# Designing a minibinder for a bacterial cold-shock protein

This site on a bacterial cold-shock protein poses a mixed chemical problem: aromatic rings lie exposed on its strands, with charged side chains and glycine-containing stretches around them. A helical minibinder has to accommodate both greasy and polar surfaces. Every structure and binding outcome here is computed, and nothing has been measured.

Target: MSGRSRQSQRRTGVVKFFNLTRGYGFIRPDGEGPDVFVHITAVNRAGMAALETGMRLSFILEPAPGGRGVQAGELQLLDGTEAERS

Starting binder: SRAERIIDSYMSRQEAELLLQHLVNRMRAGGTIQGVRDFLRDVLHRPEIIIDAFVVEVERELQ

Backbone model:
């Protein structure tokens, strides 16, 4: 019978928009669920200056600082290597 | 509404709708109106007039 592994999963999605002047944007997750807020600090921690509409990312949901709710963290760009291959 | 017009003068409709949904989701996850204000002020650095407008819209969505 199958065993259970630990349930620590990255999610994937597409950047819906990123407003560099205001320092935030949203990611549309590939599965079910609401669009995920992303702040520029998480973008900078991933080594990027900004996101662009249409970028594909993997990310985790992390707690928002100073409050309740979640936001995207540990972003990784998935560009160029995930399309069209089996 | 006046709150909607204030927000629309500050950001695009798409941006406003997504941010409003995010704030409502924070409320539904157990957040408070003060938490919403603090997020808008301290994380997103929005002016108080914009914060007030979003609070009105968040409260409307939760009715």
């Amino acid at each position: 019978m199958s065993g259970r592994s630990r349930q620590s999963q990255r999610r994937t999605g597409v950047v819906k928009f990123f407003n560099l002047t205001r320092g935030y944007g949203f990611i549309r997750p590939d599965g079910e669920g609401p669009d995920v807020f992303v702040h520029i600090t998480a973008v900078n921690r991933a080594g990027m200056a900004a996101l662009e509409t249409g970028m594909r990312l993997s990310f985790i949901l992390e707690p928002a600082p100073g409050g309740r709710g979640v936001q995207a963290g540990e972003l990784q760009l998935l560009d160029g290597t995930e399309a069209e291959r089996s | 509404s006046r709150a909607e017009r204030i927000i629309d003068s500050y950001m695009s409709r798409q941006e406003a709708e997504l941010l409003l949904q995010h704030l409502v989701n924070r409320m539904r996850a157990g957040g408070t109106i003060q938490g919403v204000r603090d997020f808008l002020r301290d994380v997103l650095h929005r002016p108080e007039i914009i914060i007030d407008a979003f609070v009105v819209e968040v409260e409307r969505e939760l009715q």

Each step mutates the incumbent, the best design so far, and is judged against it.

## The loop and first helix

Step 1 is Arg46→Phe. The binder's loop arginine lies against target Arg22, bringing like charges together. The variant shows greatly improved predicted binding and becomes the incumbent. Phe46 still packs on Arg22, probably removing the repulsion while offering a ring that suits a cation.

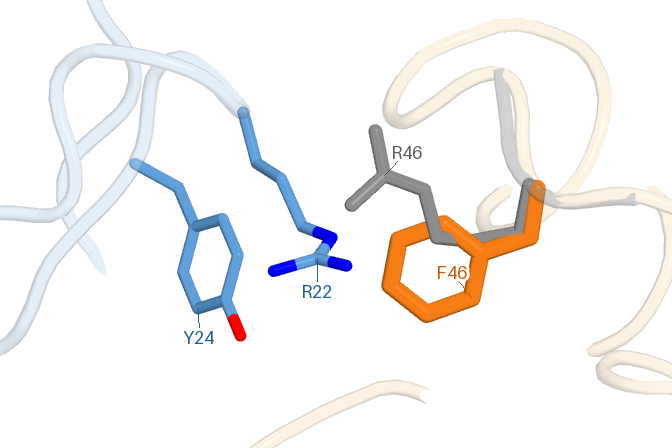
Arg46→Phe beside target Arg22 and Tyr24, with the old side chain gray, the new one orange and target residues blue. Here and below, any dashes link polar atoms that lie close in one sampled model; the text follows the consensus of the predictions, so the two can differ.

Step 2 combines Ala3→Gly and Asp8→Leu, at first-helix positions without lasting target contact. Predicted recognition is about equal to the incumbent's, and the pair is dropped. Neither new residue engages the target, which may explain the indifference.

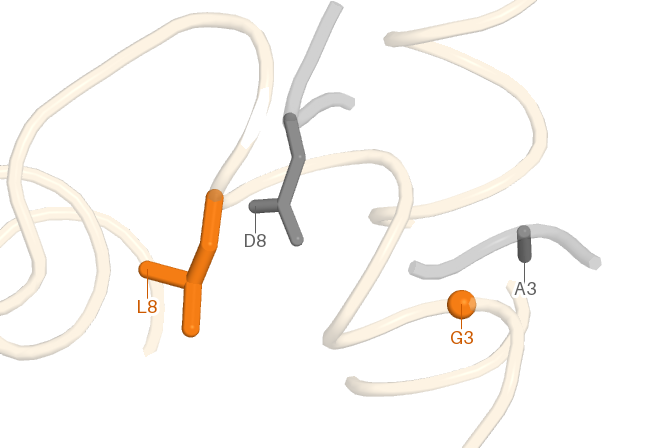
Ala3→Gly and Asp8→Leu, with no target residue near enough to draw.

## The second helix and the aromatic face

Step 3 is Glu15→Leu. The glutamate packs on target Phe17, Asn19 and Tyr24, hydrogen-bonds to the latter two and forms a salt bridge with Arg22. The mutation appears to compromise predicted binding severely and is rejected. No reliable bound arrangement emerges, probably because leucine cannot replace the polar interactions.

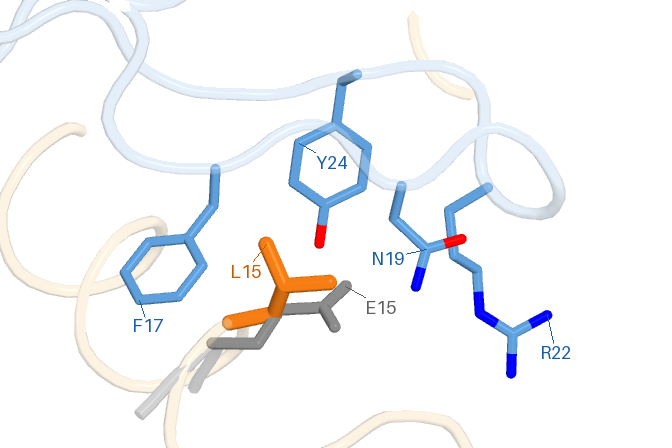
Glu15→Leu with target Phe17, Asn19, Arg22 and Tyr24.

Step 4 pairs His22→Asp with Asn25→Tyr. The histidine rests on target Phe26 and Phe37, while the asparagine grazes Pro34. Swapping these in leaves a much weaker predicted binder, so the incumbent stays. Asp22 keeps Phe26 but loses Phe37, Tyr25 brushes Val70, and binder Val43 gains target Pro65. A short carboxylate plausibly suits the rings poorly, although the tyrosine may share the blame.

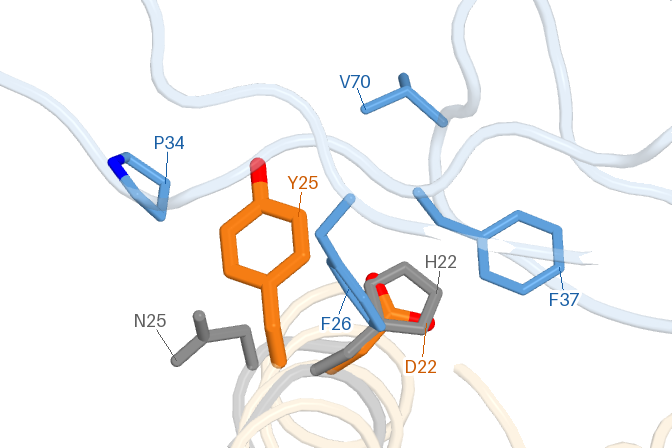
His22→Asp and Asn25→Tyr with target Phe26, Pro34, Phe37 and Val70.

Step 5 is Leu19→Phe, where the leucine lightly touches target Tyr24 and Phe26. In terms of predicted binding, this is a setback and is not kept. Phenylalanine packs on both rings and on Phe37, so the contacts do not explain the loss. Its bulk may disturb how the helix sits.

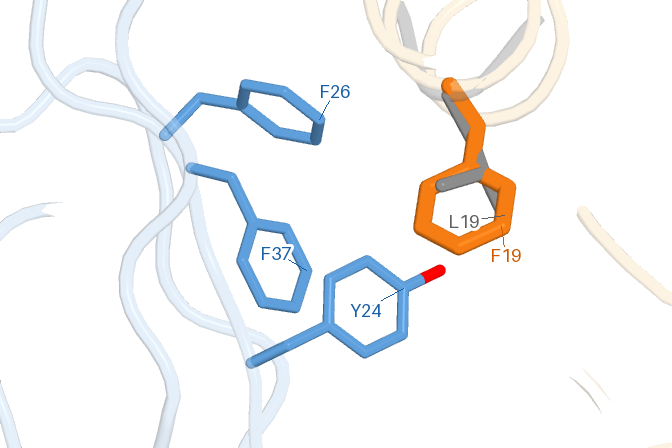
Leu19→Phe with target Tyr24, Phe26 and Phe37.

Step 6 is Leu18→Tyr. The leucine lies across target Lys16, Phe17, Phe26 and Asp35. Predicted binding is roughly preserved, and the incumbent stands. Tyrosine loses Asp35 but keeps the others, suggesting room for a larger side chain.

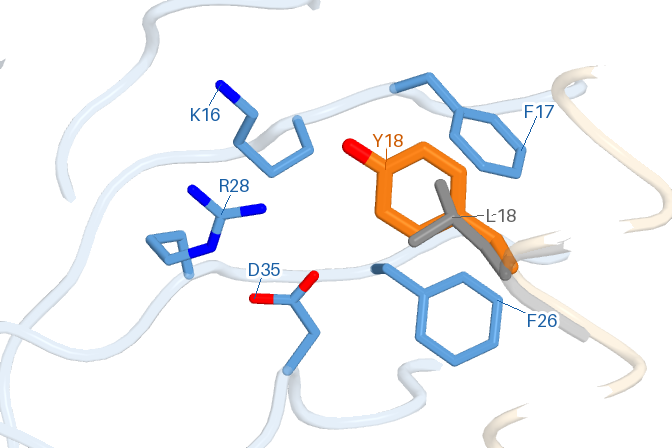
Leu18→Tyr with target Lys16, Phe17, Phe26, Arg28 and Asp35.

Step 7 brings Met11→Glu, Glu15→Asp and Asn25→Ser. Met11 skims target Arg22 and Tyr24, Glu15 holds its polar network, and Asn25 grazes Pro34. The variant shows sharply reduced predicted binding and is discarded. Its placement on the target is uncertain. Aspartate may be too short for glutamate's partners, but that mutation is not isolated.

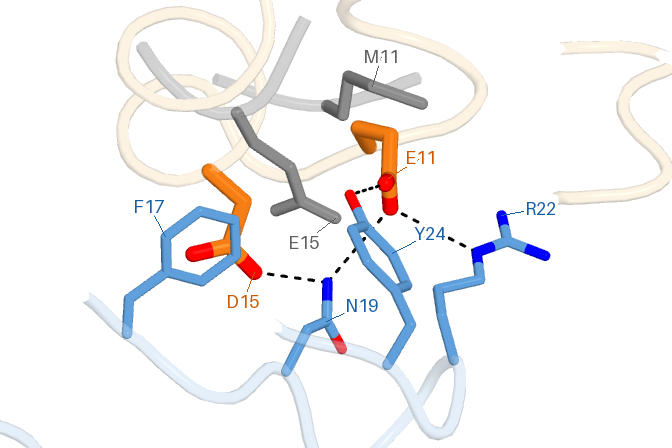
Glu15→Asp and Met11→Glu with target Phe17, Asn19, Arg22 and Tyr24.

## The third helix

Step 8 combines Phe39→Met and Leu44→Gln. Both original residues pack on target Phe37, and Leu44 also meets Tyr24. Predicted recognition is far poorer than the incumbent's, and neither mutation is kept. No dependable complex is modelled. Losing a ring and adding an amide probably weakens the nonpolar cover over these aromatics.

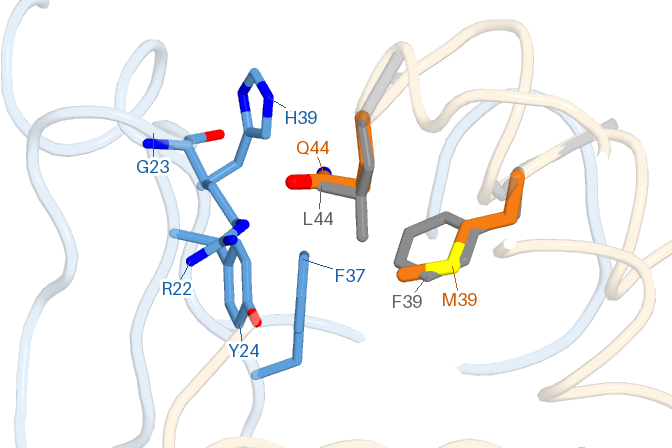
Leu44→Gln and Phe39→Met with target Arg22, Gly23, Tyr24, Phe37 and His39.

Step 9 introduces Glu4→Arg, Glu17→Arg and Gly35→Gln, all at positions without steady target contact. Together they appear to boost predicted binding, and all enter the incumbent. Gln35 packs on target Gly66 and Gly67, while the arginines make no lasting contact. The added reach is a plausible cause, though altered charge or helix stability could contribute.

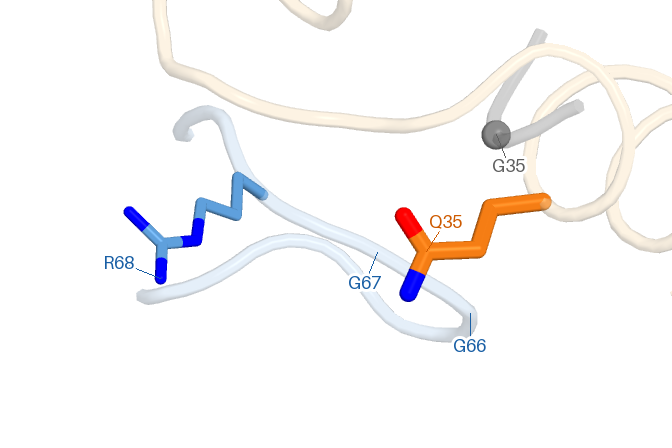
Gly35→Gln with target Gly66, Gly67 and Arg68.

## Along the second helix

Step 10 combines Glu15→Asp, Leu18→Tyr and Asn25→Met. The originals respectively bond to target Asn19, Arg22 and Tyr24, cover the patch around Phe17 and Phe26, and graze Pro34. The swap leaves a far weaker predicted binder and is rejected. No convincing docked structure results. Since Tyr18 is tolerated alone and Asp15 also features in step 7, suspicion falls on the shortened acid.

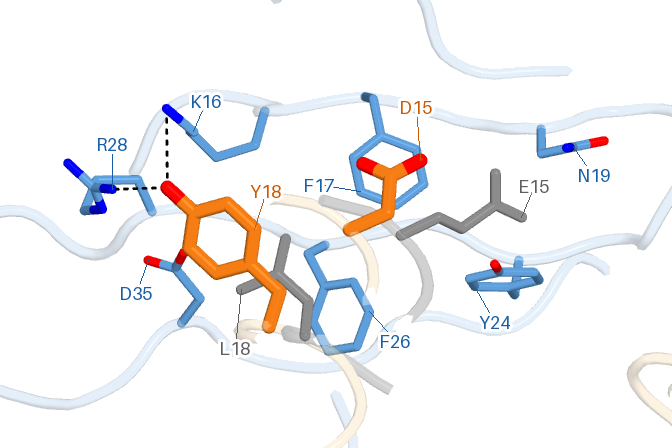
Leu18→Tyr and Glu15→Asp with target Lys16, Phe17, Asn19, Tyr24, Phe26, Arg28 and Asp35.

Step 11 is Leu23→Thr, at a position with no persistent target contact. For predicted binding this is a loss, so leucine stays. Threonine makes no contact either, leaving the interface no explanation to offer. Its branched, polar side chain may support the binder's helix less well.

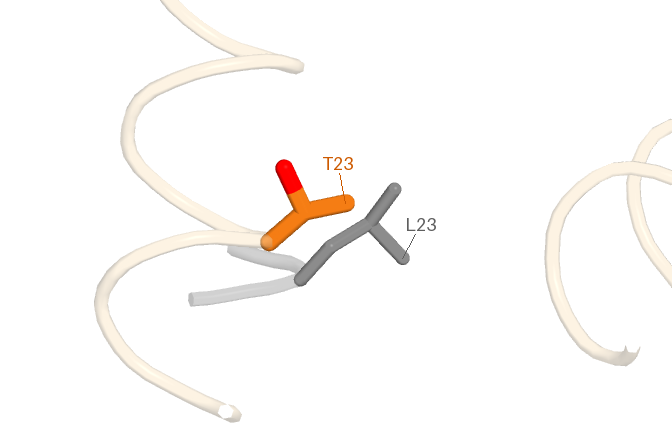
Leu23→Thr, with no target residue near enough to draw.

Step 12 pairs Asn25→Met with Arg26→Met. Asn25 grazes target Pro34, and Arg26 loosely skirts the stretch from Ala64 to Gln71, including Arg68. Predicted binding improves, and both methionines are carried forward. Met25 packs on Pro34, while Met26 and binder Phe39 pack on Arg68. Firmer nonpolar contact and removal of a positive charge near Arg68 could both help.

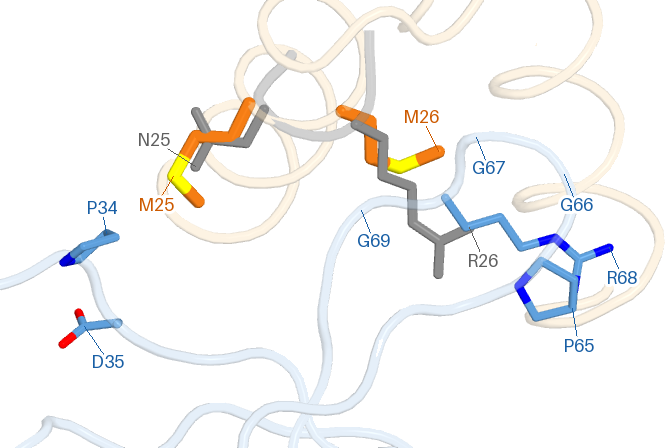
Arg26→Met and Asn25→Met with target Pro34, Asp35 and Pro65 through Gly69.

## Where both helices meet the target

Step 13 brings Leu18→Val, His22→Ile and Phe39→Ile. The originals together cover target Phe17, Phe26 and Phe37, also reaching Lys16, Asp35 and Arg68. The variant shows much lower predicted binding and is set aside. Its bound position is unresolved. All the replacements are hydrophobic but branch near the backbone, so reach, shape or helix stability probably matters too.

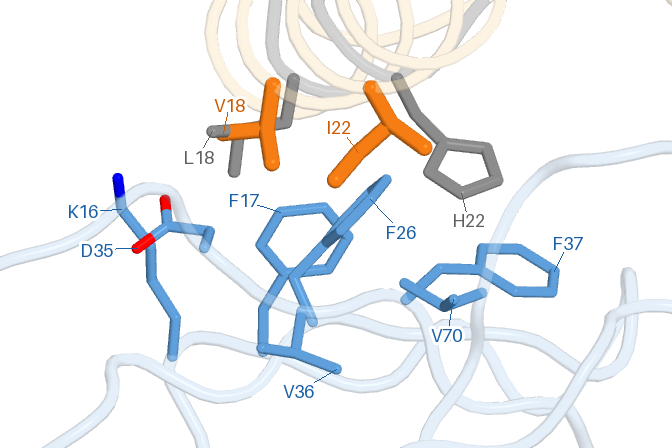
Leu18→Val and His22→Ile with target Lys16, Phe17, Phe26, Asp35, Val36, Phe37 and Val70.

Step 14 combines Met26→Asp and Val43→Tyr. Met26 rests on target Arg68, while Val43 packs on His39 and hydrogen-bonds to it through the backbone. Predicted recognition about equals the incumbent's, and the pair is not adopted. Asp26 bonds to the backbone of target Gly69. Tyr43 retains the His39 interactions, packs on Phe37 and Pro65, and bonds to Gln71. Binder Phe46 gains target Tyr24, but positions 26 and 39 lose their packing on Arg68, so gains and losses may cancel.

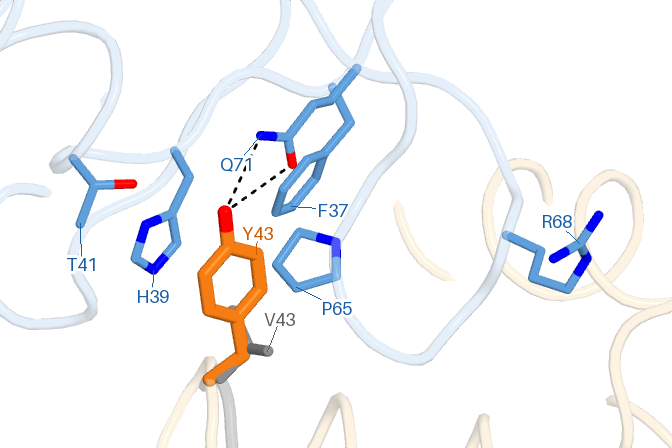
Val43→Tyr with target Phe37, His39, Thr41, Pro65, Arg68 and Gln71.

Step 15 pairs Gln21→Asn with Phe39→Leu. Gln21 brushes target Pro34, and Phe39 packs on Phe37 and Arg68. The pair appears neutral for predicted binding, leaving the incumbent in place. Asn21 has no steady contact, and Leu39 keeps only Arg68. At target Arg22, a backbone hydrogen bond from binder His45 appears as Tyr10's bond and Glu15's salt bridge disappear. Binder Gln35 also loses its packing on Gly66. The contacts do not readily explain why these losses are tolerated.

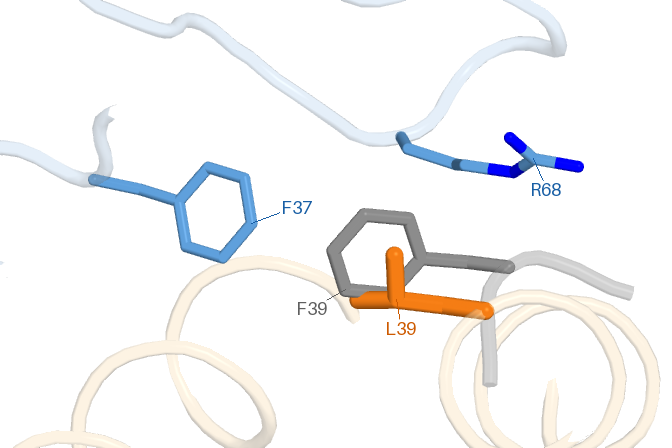
Phe39→Leu with target Phe37 and Arg68.

Step 16 is Leu19→Asn, replacing a leucine that now packs on target Tyr24. The swap leaves a much weaker predicted binder and is declined. No trustworthy complex emerges. Taken with step 5, this suggests that the position needs a nonpolar side chain of moderate size.

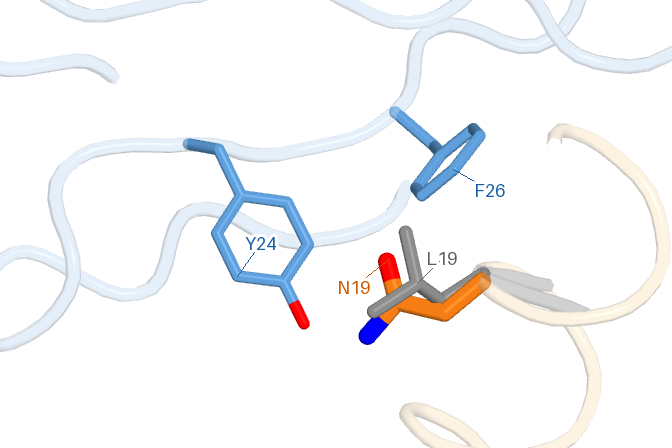
Leu19→Asn laid onto the earlier design's pose, with target Tyr24 and Phe26.

## The rim

Step 17 restores starting residues through Arg17→Glu, Met25→Asn and Gln35→Gly. Arg17 has no steady contact, Met25 packs on target Pro34, and Gln35 packs on Gly66 and bonds to its backbone. In terms of predicted binding this is a decline, and the incumbent holds. Glu17 and Gly35 make no lasting contact, Asn25 only grazes Pro34, and binder Val43 loses its hydrogen bond to His39. The rim contacts therefore seem useful, although their contributions cannot be separated.

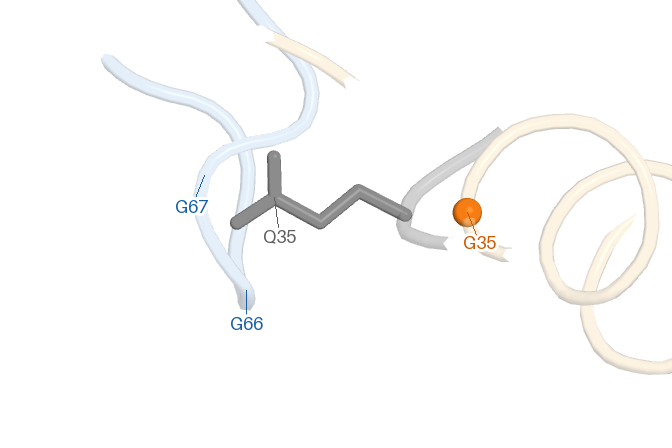
Gln35→Gly with target Gly66 and Gly67.

## What the target wants

The best design comes from step 12 and carries Glu4→Arg, Glu17→Arg, Asn25→Met, Arg26→Met, Gly35→Gln and Arg46→Phe. Its interface is confidently modelled, and its predicted binding is far better than the starting binder's.

Final binder: SRARRIIDSYMSRQEARLLLQHLVMMMRAGGTIQQVRDFLRDVLHFPEIIIDAFVVEVERELQ

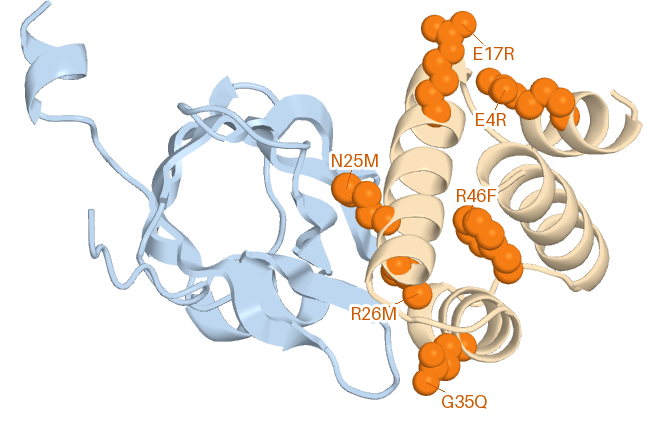
The final complex, with the target pale blue, the binder pale orange and side chains that differ from the start as orange spheres.

The predictions favor covering target Phe17, Tyr24, Phe26 and Phe37 with well-fitted binder side chains: leucine or tyrosine at 18, leucine at 19 and 44, histidine at 22, and phenylalanine or perhaps leucine at 39. Binder Glu15 supplies a long polar side chain for target Asn19 and Tyr24, though its salt bridge to Arg22 seems dispensable. Backbone hydrogen bonds tie binder Tyr10 to target Arg22 and Val43 to His39.

At the rim, the clearest preference is binder Phe46 against target Arg22. Met25 on Pro34, Met26 on Arg68 and Gln35 on Gly66 are also favored, but only on evidence from combined mutations.

The predictions argue against positive binder charge beside target Arg22 and possibly Arg68, a nonpolar or shortened residue at 15, a bulky or polar one at 19, and threonine in place of Leu23. They also discourage stripping rings and nonpolar reach from the side chains over the target's aromatic face.